How does an antibody hold a protein surface crowded with lysines and arginines, when acidic patches and a greasy strip lie among them? The target here is the ribonuclease VapC from Euryarchaeota, or possibly one domain of it. Its basic side chains invite acids from the binder, but an acid placed near the target's own acids is repelled, and the greasy strip rewards neither charge. Structures and changes in binding alike are computed, not measured in a laboratory.

Target sequence: MYILDTSVLLSGFVPDNFEEYITVEEVLHEMKRKSYNVKMLKVYTPSRKSIEKIEKYIRTSGDSLSITDKKILALALDFDGTILTEDYDIQNVAKALGIKFRSIITEGIKEVYKWKKICKGCKREYPVDYKGRCEICGSDVIVVRDRA

Starting antibody, heavy and light variable domains: VH: QVQLQQSDAELVKPGASVKISCKASGYYFTDNYIHWAKQKPEQGLEWIGYIDPDDGETKYNEKFKGKATLTADKSSSTAYMQLNSLTSEDSAVYFCKRQRPAHWGQGTTLTVSS VL: DIQMTQSPASLSVSVGETVTITCRASENVRFLLAWYQQKQGKSPQLLVYAAFLLQDGVPSRFSGSGSGTQYSLKINSLQSEDFGSYYCQHYSESSSTFGGGTRLEIK

In silico complex, binder last:
Amino acid sequence: MYILDTSVLLSGFVPDNFEEYITVEEVLHEMKRKSYNVKMLKVYTPSRKSIEKIEKYIRTSGDSLSITDKKILALALDFDGTILTEDYDIQNVAKALGIKFRSIITEGIKEVYKWKKICKGCKREYPVDYKGRCEICGSDVIVVRDRA
Amino acid sequence: QVQLQQSDAELVKPGASVKISCKASGYYFTDNYIHWAKQKPEQGLEWIGYIDPDDGETKYNEKFKGKATLTADKSSSTAYMQLNSLTSEDSAVYFCKRQRPAHWGQGTTLTVSS
Amino acid sequence: DIQMTQSPASLSVSVGETVTITCRASENVRFLLAWYQQKQGKSPQLLVYAAFLLQDGVPSRFSGSGSGTQYSLKINSLQSEDFGSYYCQHYSESSSTFGGGTRLEIK
């Protein structure tokens, strides 16, 4: 079970198996405000118990988290899931709580077989560390999970 | 309910190799790291390393590089630790552990004796 | 690598006493610290993670505290079932180090 935050969706990640990916309502609102269409993701509200754990930790540690970030971390506690995020503030708290996380940008170099880039237009594949638009059609190049 | 079932105790001769198994059940095996630890009688715990069962990535304590090799099999939900070139210093109880929520296997006793 | 110095190595106490076990890290570990209890012949059990967050199901007489390089586990009103060994652990994505342990004996 993967929990997606706004940062990983803005990086161009496109879920390839929607049953494995969940998020919170605030992430979808942030993506809609930025004109991204992120449909077919399951949305959950994290439990109060898990929110209180996150708040107890950051009150002492001094970490600063948005309401959305707290909910992403709390949802990961509820589902015992892996967070997909580029946000260092989420990653730092996840480390302390033992929550597994992945960074597409960093993990892309380490995990070529787990992540790949494709052109949205012509579907040409690129290495995960590729930067820029498609060389053939000029469309956006997005990160997808390599399941094969 | 979460369970980590380790393989049975091993009695081996110096110089041999052994492979200890850790079969996971009750959770999604690829969503969590598996750690390994060593405990000698009347001594403390030593961290050996971990494996990410999703992609096979490992991290090792420097003391165990070359001694231990960690692997995982997604299809059987089983993590393995191989110990090579065994000496009497390798005699210990070895644990596997899920990272979060923490859950420990029952331990595997390894005895290296001539 | 980070070294964890745990003290005392052993402690003999009576039921009802308050016990403090200390762990000092060789560098700032910023709350990335856990405490475990291990009874004779059993696997370790998590008591505290993130330096001060109590694991679900652990009695409230256990508490963790500290910051930076110095951390403590406190057991208020010791019970007979609390005897055994206690370990601190620094954890990170790249490494993990256990303290040397504290054997807690009941008088």
């Amino acid at each position: 079970m993967y929990i997606l935050d706004t940062s990983v969706l803005l990086s161009g990640f496109v879920p390839d198996n929607f049953e494995e990916y969940i998020t919170v309502e605030e992430v979808l609102h942030e993506m809609k405000r930025k004109s991204y269409n992120v449909k077919m993701l399951k949305v959950y509200t994290p439990s109060r118990k898990s929110i209180e754990k996150i708040e107890k930790y950051i009150r002492t540690s001094g970490d600063s988290l948005s309401i959305t970030d707290k909910k992403i971390l709390a949802l990961a506690l509820d589902f015992d899931g892996t967070i997909l995020t580029e946000d260092y503030d989420i990653q730092n708290v996840a480390k302390a709580l033992g929550i597994k996380f992945r960074s597409i940008i960093t993990e892309g170099i380490k995990e070529v077989y787990k992540w790949k880039k494709i052109c949205k237009g012509c579907k040409r594949e690129y290495p995960v560390d590729y930067k820029g638009r498609c060389e053939i059609c000029g469309s956006d190049v997005i990160v997808v999970r390599d399941r094969a | 309910q979460v369970q980590l079932q380790q393989s049975d105790a091993e009695l081996v001769k110096p110089g041999a190799s052994v492979k200890i198994s850790c079969k996971a059940s009750g959770y999604y095996f690829t969503d969590n790291y598996i750690h390994w630890a060593k405990q000698k009688p009347e001594q403390g715990l030593e961290w050996i390393g971990y494996i990410d069962p999703d992609d096979g990535e490992t991290k090792y304590n420097e003391k165990f590089k070359g001694k231990a090799t960690l692997t995982a099999d997604k299809s059987s939900s089983t993590a393995y630790m191989q110990l090579n070139s065994l000496t009497s210093e390798d005699s210990a109880v070895y644990f596997c552990k899920r990272q979060r929520p923490a859950h420990w296997g029952q331990g595997t006793t390894l005895t290296v004796s001539s | 690598d980070i070294q964890m110095t745990q003290s005392p190595a052993s402690l003999s106490v009576s039921v009802g006493e308050t016990v403090t076990i200390t762990c000092r890290a060789s560098e700032n570990v910023r709350f990335l610290l856990a405490w475990y209890q291990q009874k004779q012949g059993k696997s370790p059990q998590l008591l505290v993670y993130a330096a001060f967050l109590l694991q679900d199901g652990v009695p409230s007489r256990f508490s963790g505290s500290g910051s930076g390089t110095q951390y403590s586990l406190k057991i208020n009103s010791l019970q007979s079932e609390d005897f055994g060994s206690y370990y601190c652990q620094h954890y990170s994505e790249s490494s993990s180090t256990f303290g040397g342990g504290t054997r807690l004996e009941i008088k």

Where does the starting design make contact? Residues are numbered sequentially along each chain. In the model, heavy-chain Asp52, Asp54 and Asp55 form salt bridges with basic target residues including Lys100, Arg102 and Lys114, while heavy-chain Arg100 pairs with target Asp80. The light chain lies over a helix, with Phe52 and Leu53 against target Lys56, Asp56 bridging to target Lys49 and Lys53, and Tyr91 meeting target Ala96. Each trial below changes two residues of the best design so far, so an outcome belongs to the pair.

## Trial 1: light-chain L53D/Y91F

What happens when light-chain Leu53, which rests against target Lys56, becomes an acid, and light-chain Tyr91, which touches target Ala96 and hydrogen-bonds to its backbone, loses its hydroxyl? The modelled interface deteriorates greatly, and the starting design remains the best so far. The model gives no reliable placement for either new side chain. One likely factor is that Phe91 cannot replace the hydrogen bond made by the tyrosine side chain.

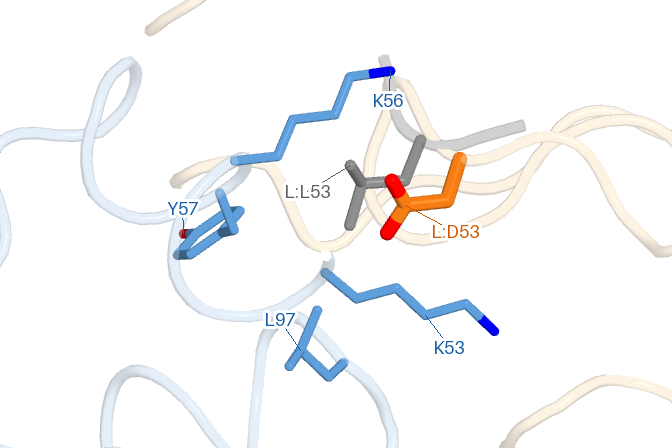
Light-chain L53D laid onto the earlier design's pose, with the old side chain gray, the new one orange, and target Lys53, Lys56, Tyr57 and Leu97 blue. Dashes in these pictures mark polar contacts in a single prediction; only those that persist from model to model count as bonds in the text.

## Trial 2: heavy-chain D55W, light-chain Y91Q

Can a large aromatic ring stand in for heavy-chain Asp55, which bridges to target Arg102 and touches Lys114 but also sits near the like-charged Glu107? In the same trial, light-chain Tyr91 at target Ala96 becomes glutamine. The pair is a far poorer predicted binder, so neither mutation is kept. Neither new contact can be read with confidence. Tryptophan carries no charge to pair with Arg102, which may be part of the cause.

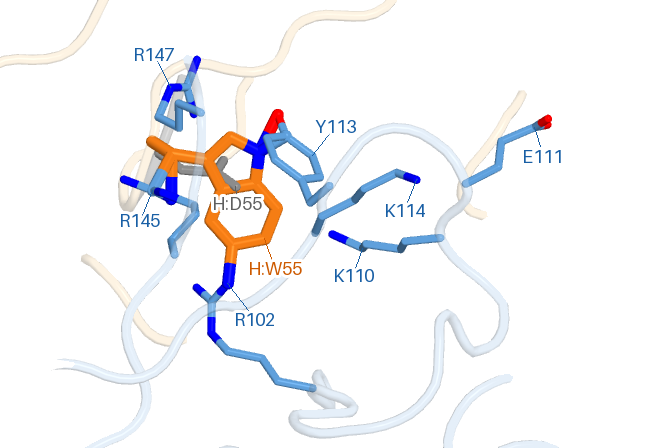
Heavy-chain D55W beside target Arg102, Lys110, Glu111, Tyr113, Lys114, Arg145 and Arg147.

## Trial 3: heavy-chain R100T, light-chain Y91F

How much rests on heavy-chain Arg100, which bridges to target Asp80 and lies against Leu77, Gly98 and Ile99? Here it becomes threonine, while light-chain Y91F again removes the hydroxyl facing target Ala96. The trial scores far below the best design so far, which stays unchanged. No dependable contacts emerge for Thr100 or Phe91. Threonine is short and uncharged, so it probably cannot answer Asp80 as arginine does.

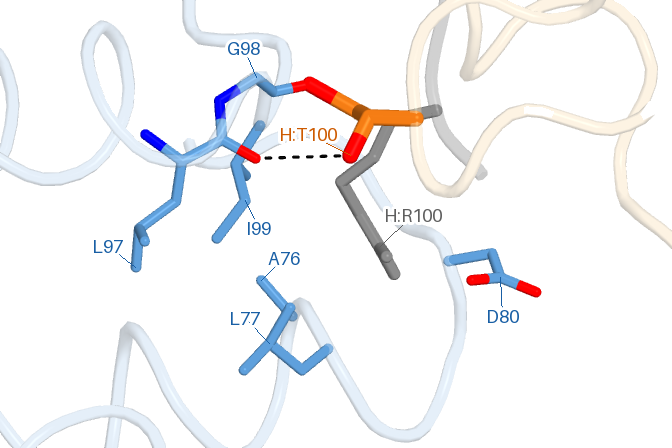
Heavy-chain R100T beside target Ala76, Leu77, Asp80, Leu97, Gly98 and Ile99.

## Trial 4: light-chain L53V/E93Y

Would a smaller greasy residue serve at light-chain position 53, against target Lys56, if Glu93, which lies along target Lys95, also became tyrosine? Together the two mutations are predicted to be very harmful, and both are dropped. The new side chains have no clear resting place in the model. Valine offers less surface than leucine, a possible reason, though the tyrosine may matter as much.

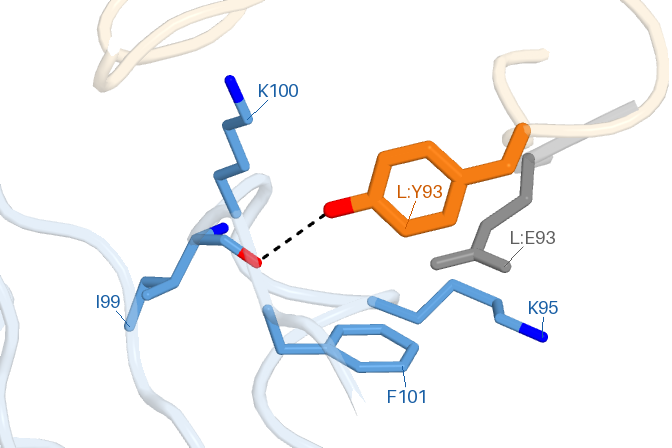
Light-chain E93Y beside target Lys95, Ile99, Lys100 and Phe101.

## Trial 5: heavy-chain Y33W, light-chain D56M

Does heavy-chain position 33, where tyrosine lies against target Lys100, accept a bigger ring, and can light-chain Asp56 give up its salt bridges with target Lys49 and Lys53 for methionine? Predicted binding is much weaker with both in place, and the starting design stands. Where Trp33 and Met56 settle is uncertain. The likeliest cost is at position 56, since methionine has no charge to offer two lysines.

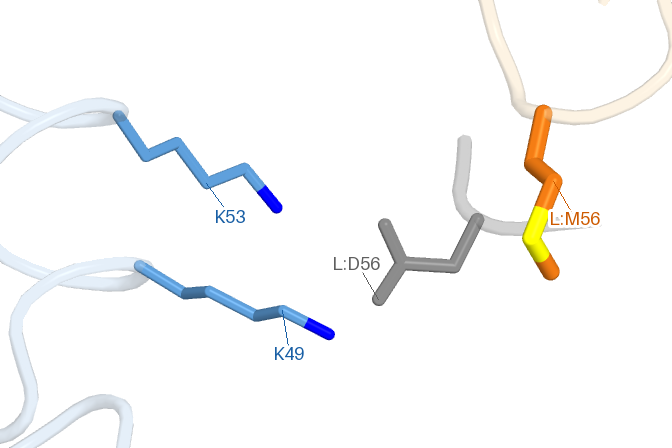
Light-chain D56M beside target Lys49 and Lys53.

## Trial 6: heavy-chain D54E, light-chain L53Q

What if heavy-chain Asp54, which hydrogen-bonds to target Tyr2 and bridges to Lys114 and Arg145, grows longer but keeps its charge, while light-chain Leu53 at target Lys56 turns polar? The modelled interface is far worse, so both residues revert. It shows no settled contacts for Glu54 or Gln53. Glutamine is close to leucine in size but more polar, which may suit this packing position poorly; the trial cannot say which mutation does the damage.

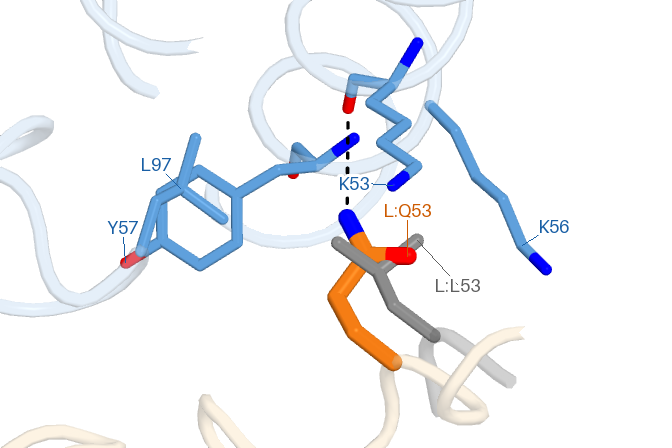
Light-chain L53Q beside target Lys53, Lys56, Tyr57 and Leu97.

## Trial 7: heavy-chain D52A, light-chain D56W

Can two acids go at once? Heavy-chain Asp52 bridges to target Lys100 and Arg102, and light-chain Asp56 to target Lys49 and Lys53; they become alanine and tryptophan. The double mutant is a far poorer predicted binder, and neither mutation is carried forward. Its new contacts cannot be trusted. Both replacements lack the negative charge that faces basic residues at each site, which is a plausible explanation.

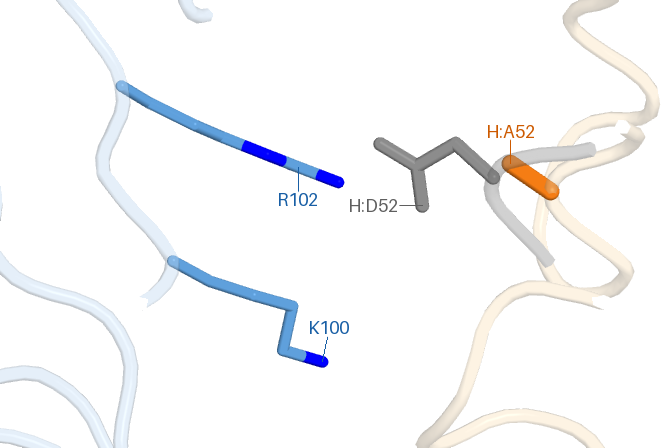
Heavy-chain D52A beside target Lys100 and Arg102.

## Trial 8: heavy-chain D55H, light-chain Y91R

Is histidine a fair substitute for heavy-chain Asp55, with its salt bridge to target Arg102, when light-chain Tyr91 at target Ala96 also becomes arginine? Predicted binding falls a long way, and the best design so far is still the start. This time the contacts are visible: His55 hydrogen-bonds to Arg102 and lies against it, while Arg91 hydrogen-bonds to the backbone of target Lys95. Light-chain Phe31 loses its contact with target Thr60, although heavy-chain Arg100 gains one with Leu97. Arg91 probably adds unwelcome positive charge beside a lysine.

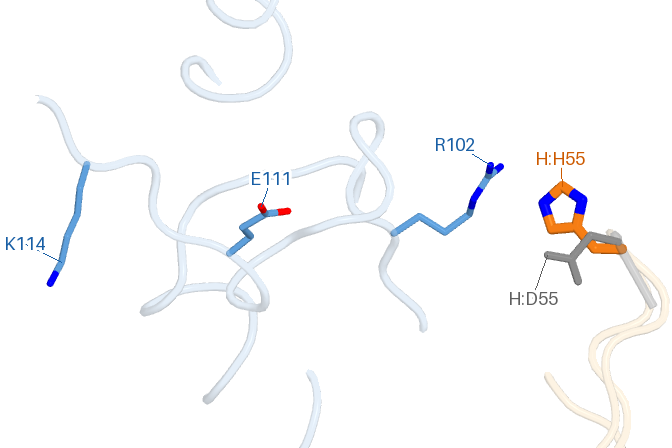
Heavy-chain D55H beside target Arg102, Glu111 and Lys114.

## Trial 9: heavy-chain Y33S/D55I

What does the heavy chain lose if Tyr33, resting on target Lys100, shrinks to serine, and Asp55, paired with target Arg102, becomes greasy isoleucine? The trial scores below the best design so far, a plain loss but not among the largest, and it is set aside. Ser33 makes only slight contact with Lys100, and Ile55 lies against Arg102 without a charge to pair with it. Heavy-chain Arg100 also loses its salt bridge with target Asp80, which may account for part of the drop.

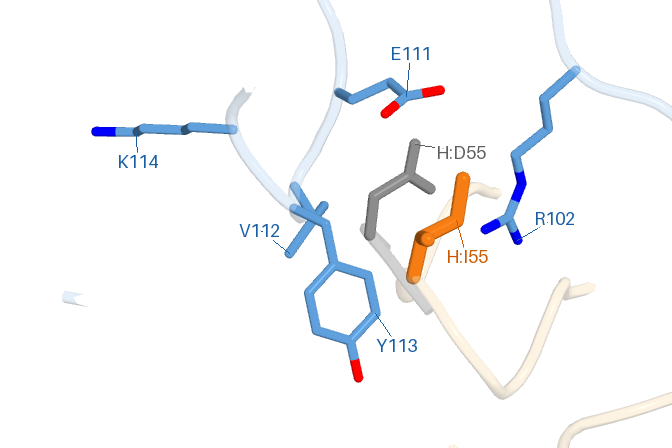
Heavy-chain D55I beside target Arg102, Glu111, Val112, Tyr113 and Lys114.

## Trial 10: heavy-chain R100W, light-chain F52N

Could a broad ring replace heavy-chain Arg100, which combines a salt bridge to target Asp80 with contacts along Leu77, Gly98 and Ile99? Light-chain Phe52, lying across target Lys56, Tyr57 and Thr60, becomes asparagine alongside it. The combination is predicted to be very harmful, and both original residues stay. The model cannot place the newcomers reliably. Tryptophan has size but no positive charge for Asp80, and that may be the weakness.

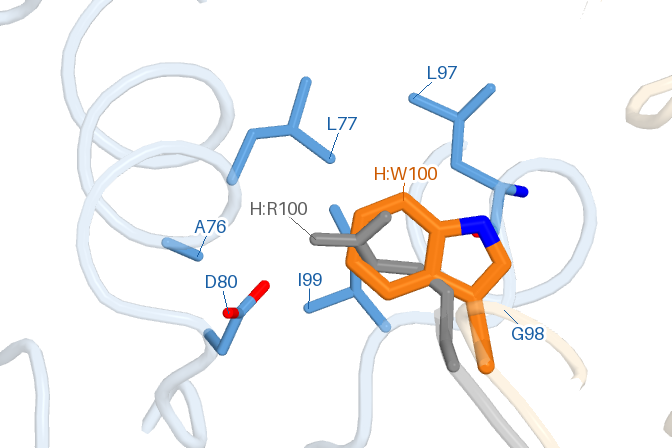
Heavy-chain R100W laid onto the earlier design's pose, beside target Ala76, Leu77, Asp80, Leu97, Gly98 and Ile99.

## Trial 11: heavy-chain Y33R, light-chain F31I

What follows when heavy-chain Tyr33, against target Lys100, becomes arginine, and light-chain Phe31, against target Thr60 and Ser61, becomes isoleucine? The modelled interface deteriorates severely, and the starting residues are kept. No firm contacts can be assigned to either replacement. Arginine and Lys100 are both positive, so repulsion is a reasonable suspect, though the loss of the Phe31 ring is not ruled out.

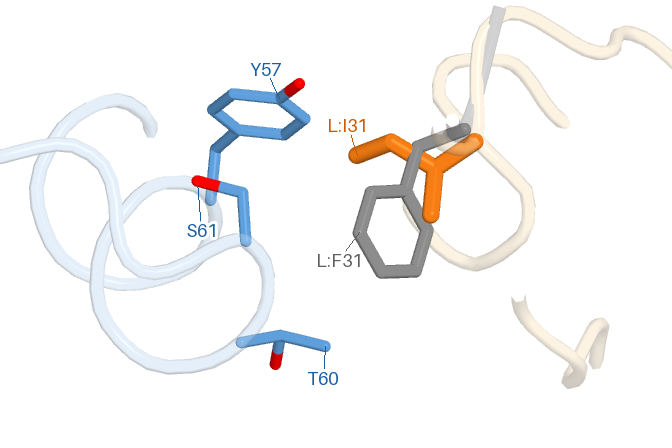
Light-chain F31I laid onto the earlier design's pose, beside target Tyr57, Thr60 and Ser61.

## Trial 12: heavy-chain N32F, light-chain L53V

Might a ring help at heavy-chain position 32, where asparagine makes only a marginal contact with target Lys100? It is tested with light-chain L53V, which again trims the leucine resting on target Lys56. This pair scores far below the best design so far and is not adopted. Neither side chain finds a dependable position. L53V now appears in two heavily losing pairs, consistent with a need for leucine's fuller surface, but each time it has a partner.

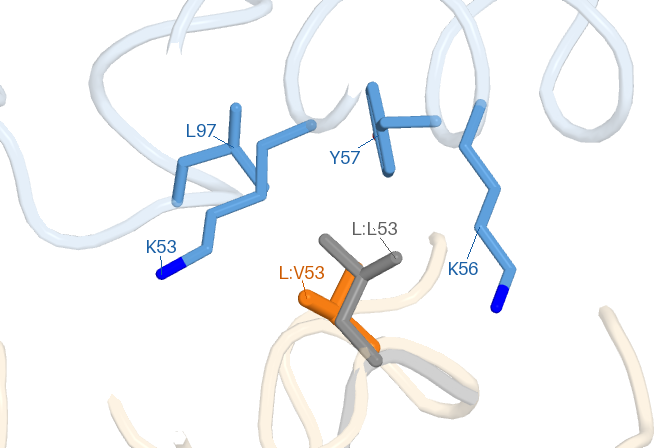
Light-chain L53V beside target Lys53, Lys56, Tyr57 and Leu97.

## Trial 13: heavy-chain D54E/D55N

Can the heavy chain redistribute its charge? Asp54, bonded to target Tyr2 and bridged to Lys114 and Arg145, lengthens to glutamate, while Asp55, bridged to target Arg102 but close to Glu107, becomes neutral asparagine. The modelled interface improves, and both mutations join the best design so far. Glu54 keeps the hydrogen bond to Tyr2 and bridges to target Lys100, Arg102 and Arg145, while Asn55 only grazes Arg102 and Tyr113. The longer acid probably makes up for the charge given up next door.

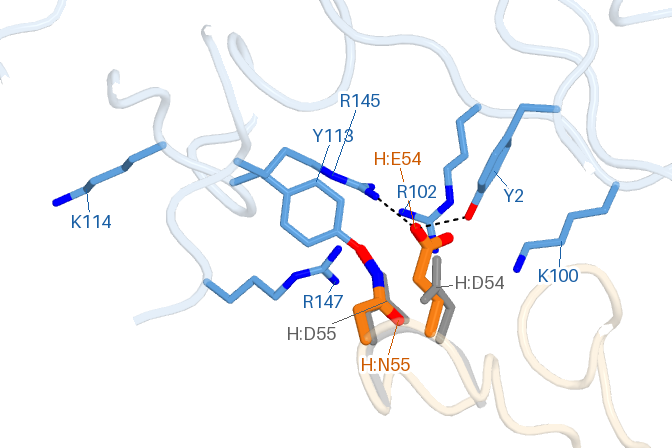
Heavy-chain D54E/D55N beside target Tyr2, Lys100, Arg102, Tyr113, Lys114, Arg145 and Arg147.

## Trial 14: heavy-chain N55P, light-chain L32Y

Does the new heavy-chain Asn55, lightly touching target Arg102 and Tyr113, do better as proline, with light-chain Leu32 at target Ala96 enlarged to tyrosine? The double mutant is a poorer predicted binder, so Asn55 and Leu32 remain. Pro55 touches only Arg102, and lightly. Tyr32 actually gains, hydrogen-bonding to the backbone of target Asn92 and resting on Lys95 and Ala96. The contacts alone do not explain the loss.

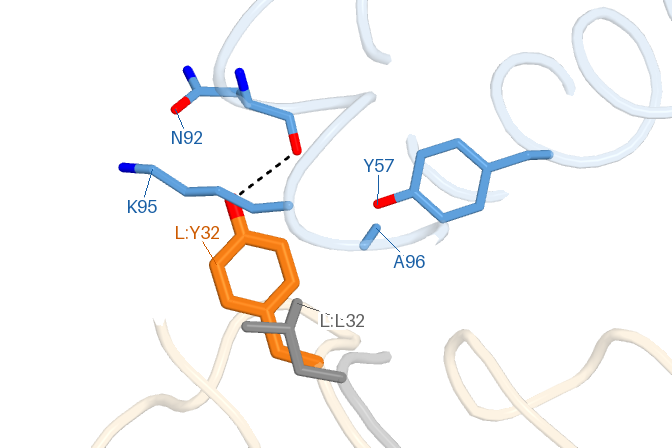
Light-chain L32Y beside target Tyr57, Asn92, Lys95 and Ala96.

## Trial 15: heavy-chain N32Q/Y33N

What if heavy-chain Asn32, barely in reach of target Lys100, gains length, and its neighbor Tyr33, resting on that same lysine, becomes a small polar residue? Predicted binding is stronger, and both mutations are carried forward. The side chain of Gln32 hydrogen-bonds to the backbone of target Asp80, and Asn33 still lies against Lys100. The extra reach of glutamine is a likely contributor, though the pair is not separated.

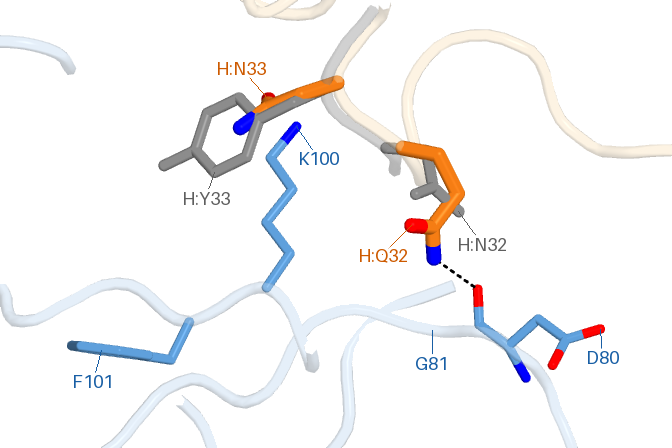
Heavy-chain N32Q/Y33N beside target Asp80, Gly81, Lys100 and Phe101.

## Trial 16: heavy-chain N55D/P101L

Is the acid at heavy-chain position 55 worth restoring now? Asn55, which rests on target Val112 in the current model, returns to aspartate, and Pro101, against target Asp80, becomes leucine. The change is predicted to be harmless but no help: the trial scores level with the best design so far, which is left as it was. Asp55 regains salt bridges with target Arg102 and Lys114, yet Leu101 keeps no steady contact, and heavy-chain Gln99 loses its hydrogen bond to the backbone of Gly98. Gains and losses may simply offset each other.

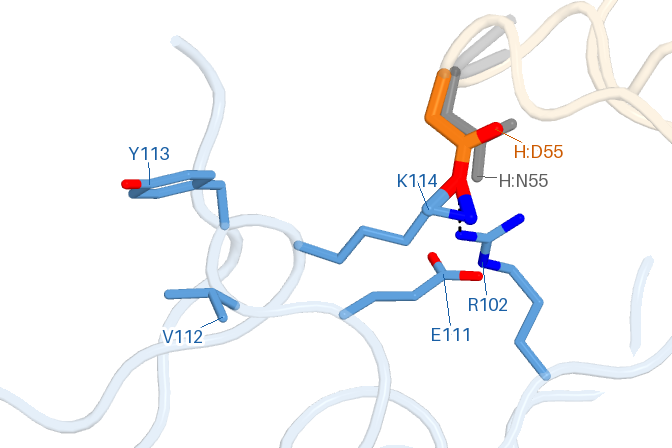
Heavy-chain N55D beside target Arg102, Glu111, Val112, Tyr113 and Lys114.

## Trial 17: heavy-chain D31N, light-chain E93P

Can one more acid leave the heavy chain? Asp31 touches target Met1 and bonds to its backbone, and its own backbone bonds to Thr82; it becomes asparagine, while light-chain Glu93 on target Lys95 becomes proline. The pair is predicted to be helpful, and both mutations are kept. Asn31 now hydrogen-bonds to the backbone of target Asp80 and lies against that residue, and Pro93 touches Lys95 and Phe101. A neutral residue probably sits more easily beside Asp80 than an acid would, but the proline may share the credit.

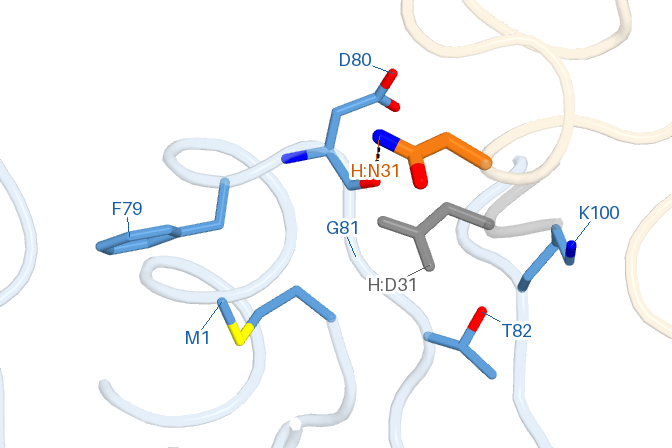
Heavy-chain D31N beside target Met1, Phe79, Asp80, Gly81, Thr82 and Lys100.

## Which design finishes ahead?

The best overall is the design from trial 17, carrying heavy-chain D31N/N32Q/Y33N/D54E/D55N and light-chain E93P. It is a far better predicted binder than the start.

Final design, heavy and light variable domains: VH: QVQLQQSDAELVKPGASVKISCKASGYYFTNQNIHWAKQKPEQGLEWIGYIDPENGETKYNEKFKGKATLTADKSSSTAYMQLNSLTSEDSAVYFCKRQRPAHWGQGTTLTVSS VL: DIQMTQSPASLSVSVGETVTITCRASENVRFLLAWYQQKQGKSPQLLVYAAFLLQDGVPSRFSGSGSGTQYSLKINSLQSEDFGSYYCQHYSPSSSTFGGGTRLEIK

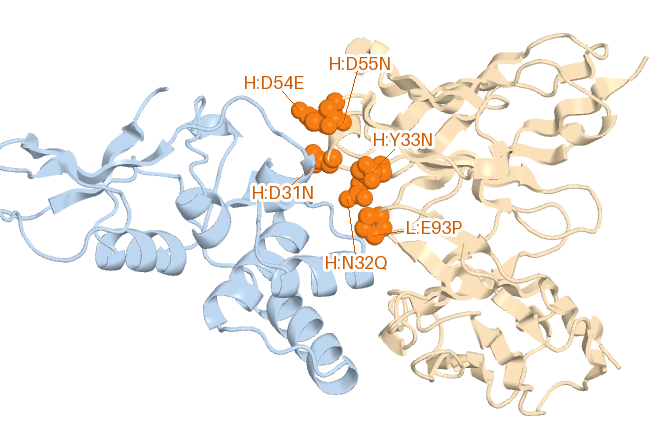
The whole final complex, with the target pale blue, the binder pale orange, and the side chains that differ from the start as orange spheres.

## What does this target want from a binder?

On the heavy chain, the predictions favor acids that face the basic cluster. Asp52 holds target Lys100 and Arg102 in the final model, and its one replacement, alanine, falls in a heavily losing pair. Position 54 takes glutamate in a winning pair and a losing one, so its partner matters. Position 55 is more forgiving of asparagine or aspartate than of tryptophan, histidine, isoleucine or proline, all of which appear in losing pairs.

Around target Asp80, the predictions favor a positive charge at heavy-chain position 100, where arginine outlasts threonine and tryptophan, with neutral polar residues nearby, such as Asn31 and Gln32. At position 33, asparagine belongs to a winning pair, whereas tryptophan, serine and arginine belong to losing ones.

On the light chain, the safest reading is to keep what already fits: Leu53 and Phe52 against the helix, Tyr91 with its bond to the backbone of Ala96, and an acid at position 56 for the lysines. Every replacement tried at these positions sits in a heavily losing pair. Proline at position 93 is promising but unproven on its own.

What is best avoided? Extra positive charge near target Lys95 or Lys100, and uncharged replacements for the acids at heavy-chain position 52 and light-chain position 56. Because every trial joins two mutations, these are leanings to test one at a time, not settled rules.